# Design review: a minibinder for phosphoglycerate mutase

The target is 2,3-bisphosphoglycerate-dependent phosphoglycerate mutase from Alphaproteobacteria.

Target sequence: MKRLCLMRHAKSDWNQPETEDSQRTLNGRGVKSAAFLAGFIVDKGWTPDHALCSTAVRARSTIKPLAETLQDRCAIEYRDDLYMAMPGTLLDAVHRLDDTNETVLIVAHNPGLEMLAVALADEGSKDMSARMADHYPTGALAVFQFDVDKWTDIKEGTGQVVFYGKPRELMKNS

Starting binder sequence: MFEYIIRKYISYFDEDSKDLNKEEFRKNLIKLLREHLKSEAKKSGYSDEEFEEYIKESIEEWEEEKKEKER

Nothing here is measured in a lab; every structure and every effect on binding is a computed prediction.

## Contacts around target M84 and W14

Bottom line on binder substitutions Y9F/N28H: greatly improved predicted binding. Without the hydroxyl, F9 in helix 1 still touches target M84 and adds P111, both nonpolar partners. In helix 2, N28 only grazes target W14, whereas H28 rests against it and hydrogen-bonds to the target's P17 backbone. Either substitution could supply the gain. This mutant becomes the baseline, the design on which mutants are built and judged until a better one replaces it.

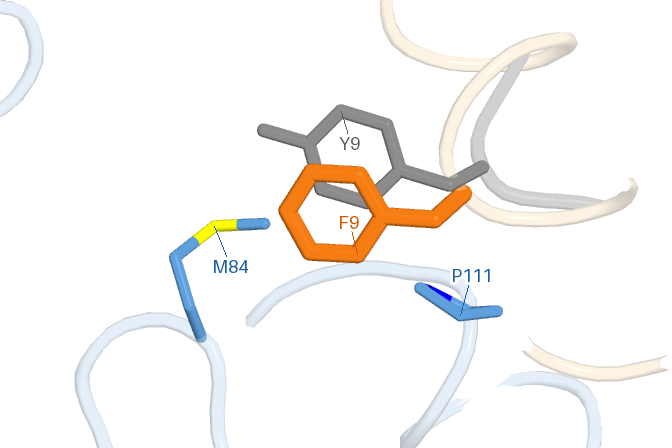
Y9F beside target M84 and P111, with the old side chain gray, the new one orange and target residues blue. Only one of the repeated predictions is pictured each time, with dashes for its possible hydrogen bonds; the text follows the consensus of the predictions, so the two can differ.

The predicted interaction between the target and the E24N/H28N mutant suffers badly. Binder position 28 gives up target W14 and P17, and position 24 also leaves P17. Removing the charge of E24 from beside target E18 might ease repulsion, but apparently too little to compensate.

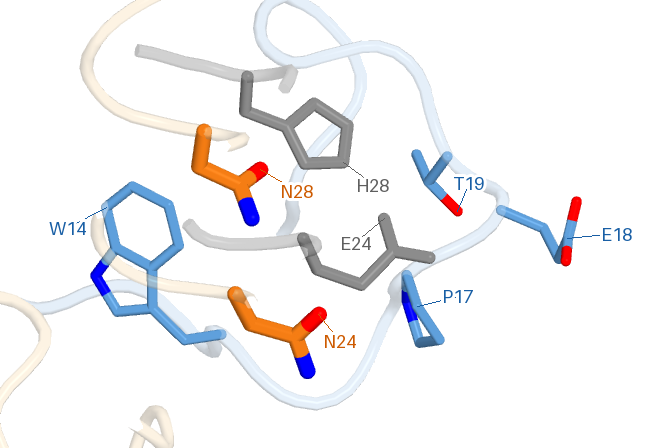
E24N/H28N beside target W14, P17, E18 and T19.

When H36V/W62H is modeled, the complex is strongly destabilized. Binder H36 lies against target Y83 and M84, while the shorter valine reaches only M84. Position 62, in helix 3, has no stable target contact either way, though losing its tryptophan could disturb the binder's fold.

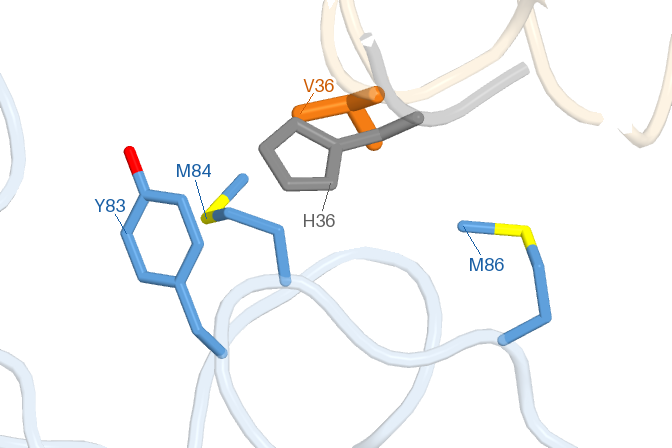
H36V with target Y83, M84 and M86.

Bottom line on D19E/H36V: predicted binding is essentially unaffected, and the baseline stays. Valine again loses target Y83. In the binder's loop, E19 trades a hydrogen bond to the target's W14 backbone for packing against D13, and still touches W14. Either H36V costs little by itself or D19E offsets it.

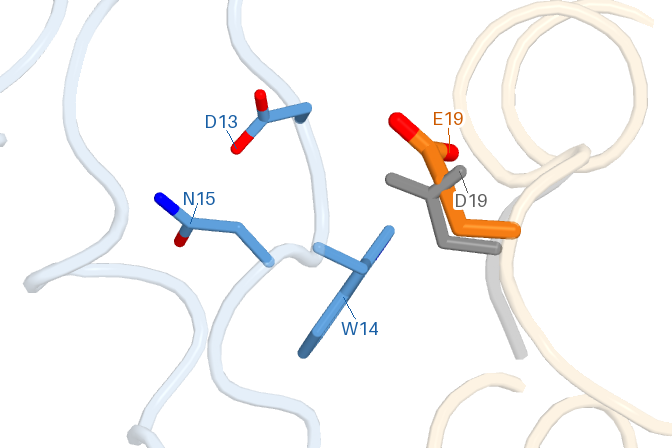
D19E near target D13, W14 and N15.

The modeled interaction with the F9W/Y12I mutant suffers severely, with no reliable placement of the binder. In the baseline, Y12 touches target R8, N110, P111, E114 and Y136, hydrogen-bonding to E114 and the Y136 backbone. An isoleucine side chain cannot make those bonds, and tryptophan may crowd position 9.

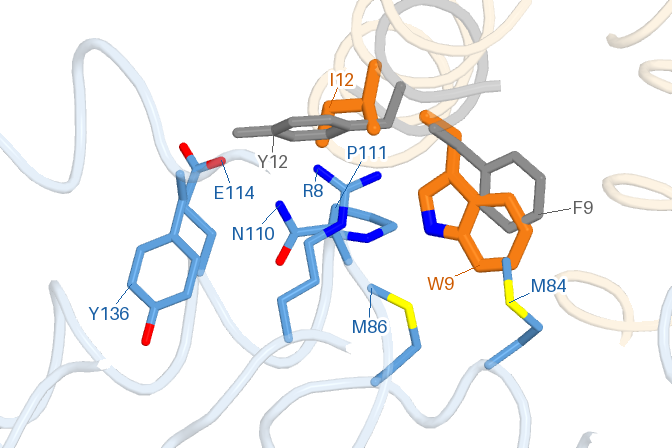
F9W/Y12I among target residues including M84, N110, P111, E114 and Y136.

When L20I/H36S is modeled, the complex is greatly destabilized and its arrangement becomes uncertain. Binder L20 ordinarily sits against target W14 and P17, and H36 against target Y83 and M84. Altered branching at one site and a much smaller side chain at the other plausibly loosen both patches.

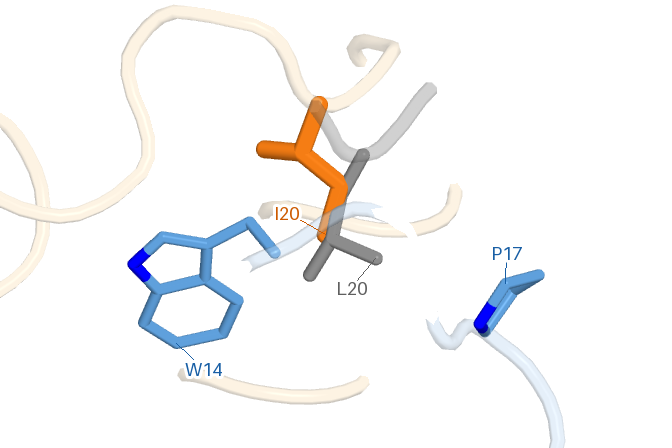
L20I next to target W14 and P17.

Bottom line on H36F/K56L: much poorer predicted binding. Binder F36 keeps target M84 and gains M86 and P111, but leaves Y83, while binder H28 slips off target W14. Position 56 in helix 3 has no lasting target contact before or after. Added hydrophobic contact therefore does not guarantee a better design.

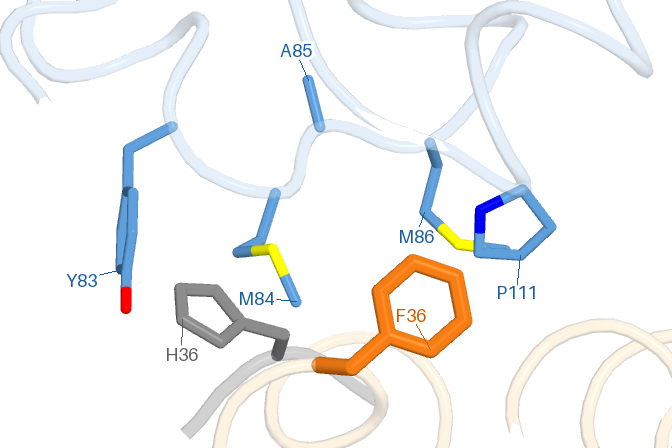
H36F with target Y83, M84, M86 and P111.

The computed interaction with the F9I/K27A mutant suffers heavily, leaving no dependable bound structure. Isoleucine replaces the ring that meets target M84 and P111, and alanine removes the charge that pairs with target E18. Both losses may matter.

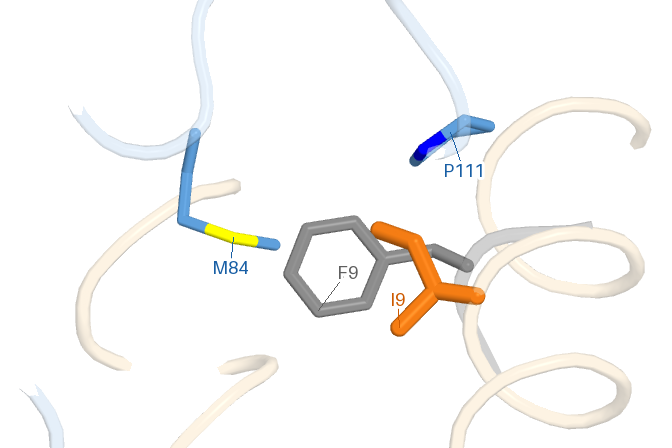
F9I alongside target M84 and P111.

## The target's W14 loop and its surroundings

When M1Y/S17Y is modeled, the complex is sharply destabilized, and the binder's position cannot be trusted. In the baseline, binder M1 only brushes target M115, and S17 likewise target W14. Such light contacts do not explain the result, although the binder's loop may lack room for tyrosine.

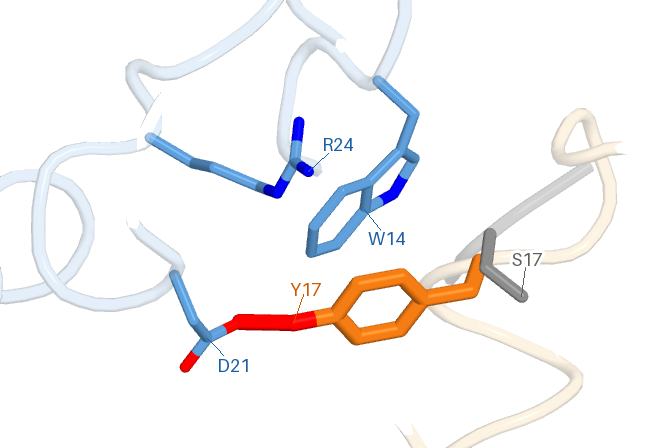
S17Y near target W14, D21 and R24.

Bottom line on H28D/E40D: far weaker predicted binding. Binder D28 keeps neither the packing against target W14 nor the bond to the P17 backbone, and the shortened D40 scarcely reaches target M86. An aspartate at position 28 may also be unwelcome near this acidic target loop.

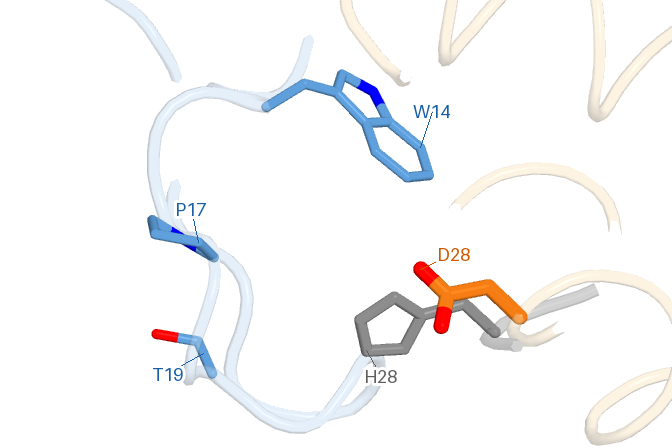
H28D beside target W14, P17 and T19.

The predicted interaction with the L20W/H36F mutant suffers greatly, and no convincing docked arrangement emerges. Tryptophan may be too bulky where binder L20 meets target W14 and P17. However, H36F, facing target Y83 and M84, also appears in an earlier losing pair and could share the blame.

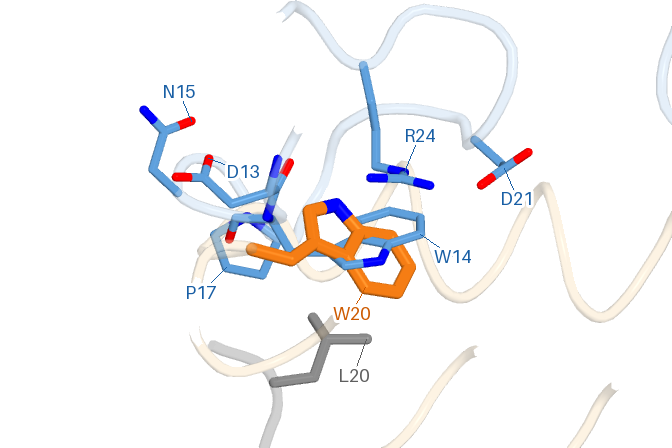
L20W laid onto the baseline's pose, with target residues including W14 and P17.

When K8R/E15D is modeled, the complex is strongly destabilized, although both charges are conserved. Binder R8 retains the salt bridge to target E114 and the bond to the A133 backbone, but loses P111. Binder D15 forfeits the hydrogen bond and most of the contact with target H135. Side-chain length and shape seem to matter along helix 1.

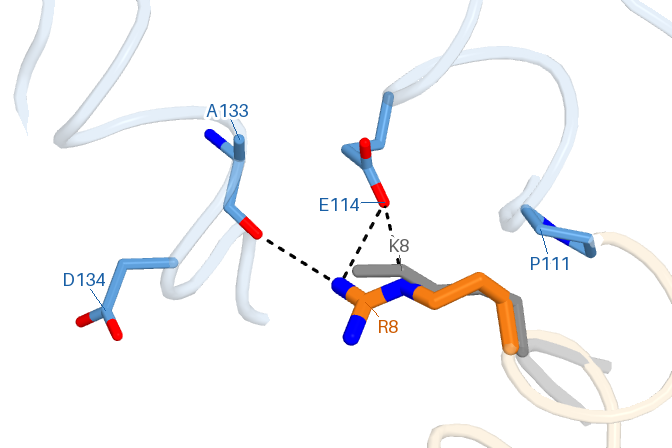
K8R with target P111, E114, A133 and D134.

Bottom line on N21T/H36V: much poorer computed binding. Valine once more keeps target M84 and loses Y83, while binder position 21 has no persistent target contact in either form. Since H36V is tolerated alongside D19E, losing Y83 is an incomplete explanation; N21T may alter the loop's shape.

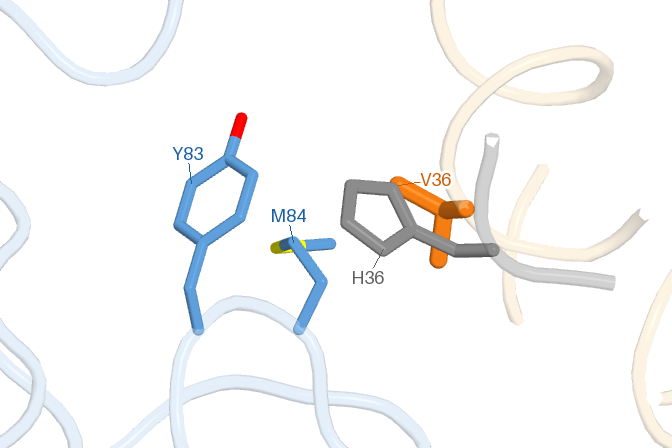
H36V next to target Y83 and M84.

## From target H135 across the methionine patch

The predicted interaction with the S11F/D19E mutant benefits, and this becomes the baseline. Binder S11 has no steady partner, but F11 lies against target H135, a reasonable pairing of rings. Binder E19 still touches target W14, losing the backbone hydrogen bond but also the close approach to negatively charged D13. New packing and reduced repulsion could both contribute.

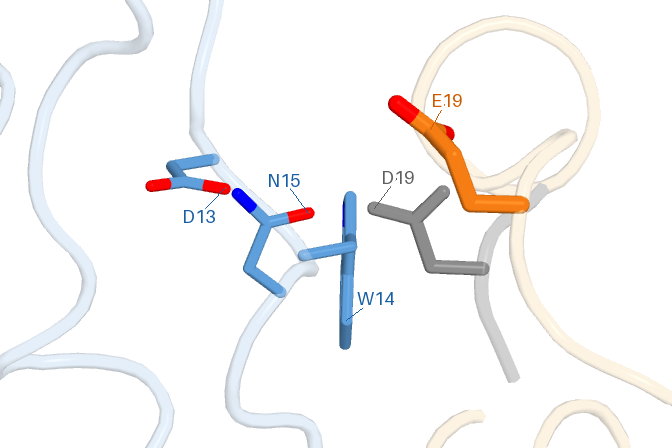
D19E alongside target D13, W14 and N15.

When Y4F/H28K is modeled, the complex is about as stable as before, so neither substitution is kept. Binder F4 meets target M115 as tyrosine does, suggesting that the hydroxyl is dispensable. Binder K28 preserves the contacts with target W14 and P17 and adds a bond to the T19 backbone. Position 28 thus appears to need reach and a hydrogen-bond donor more than a ring.

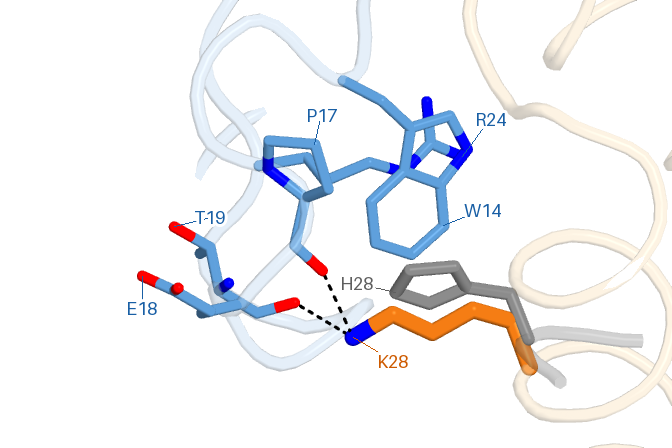
H28K among target W14, P17, E18, T19 and R24.

Bottom line on F9G/E40Y: far poorer predicted binding. Glycine at binder position 9 loses target M84 and hardly reaches P111, whereas Y40 maintains the contact with target M86. The missing ring, together with glycine's tendency to weaken helices, is the likelier cause, though it is not tested alone.

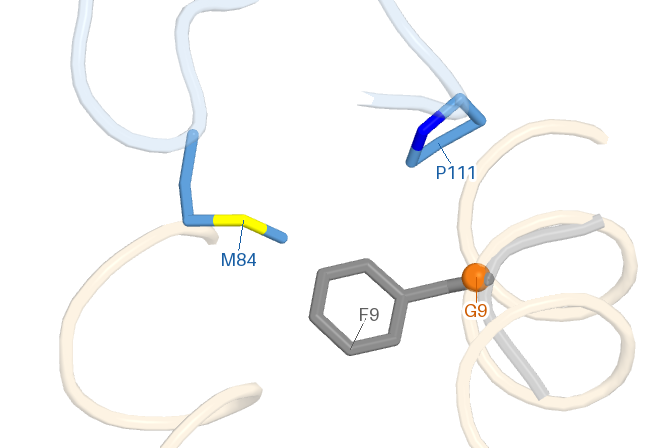
F9G beside target M84 and P111.

The modeled interaction with the E15S/L32Y mutant suffers badly. Binder S15 loses the hydrogen bond to target H135, and position 32 shifts from target D21 to W14. Meanwhile, binder H28 loses target W14 and P17, and binder K31 loses its salt bridge to target E20. The tyrosine may be displacing useful neighbors.

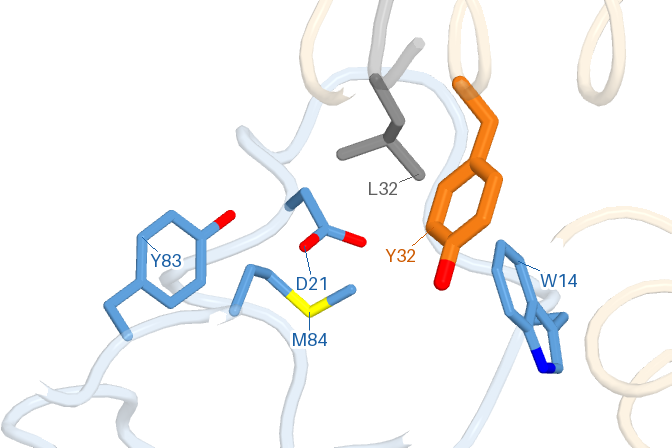
L32Y with target W14, D21, Y83 and M84.

## The whole interface

The best design carries Y9F/S11F/D19E/N28H. It is predicted to bind far better than the starting binder, with a confidently modeled interface.

Final sequence: MFEYIIRKFIFYFDEDSKELNKEEFRKHLIKLLREHLKSEAKKSGYSDEEFEEYIKESIEEWEEEKKEKER

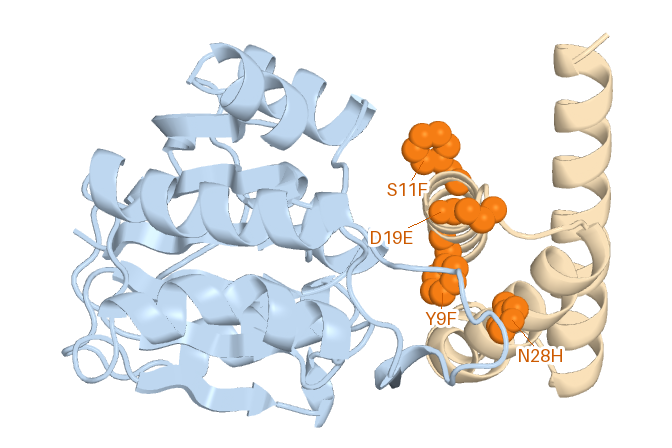
The final complex, with the target pale blue, the binder pale orange and side chains that differ from the start as orange spheres.

Because the substitutions come in pairs, preferences at single positions are inferences. On binder helix 1, the predictions favor phenylalanine at 9 against target M84 and P111, tyrosine at 12 bonding to target E114 and Y136, and lysine at 8 pairing with target E114. An aromatic ring at 11 and a full-length glutamate at 15 suit target H135. Binder I5 on target M86 and M115, and binder D16 paired with target R8, also support the modeled interface but remain untested.

Around target W14 and P17, the predictions favor binder E19, L20 and a hydrogen-bond donor with sufficient reach at 28, either histidine or lysine. Binder K27 and K31 complement target E18 and E20. Histidine is the safest choice at 36, where it spans target Y83 and M84.

The predictions argue against shortening binder positions 15 and 28, replacing the rings at 9 and 12, and adding large aromatics at 17, 20 or 32 near target W14. Neither a conserved charge nor a location outside the interface should be assumed to make a substitution harmless.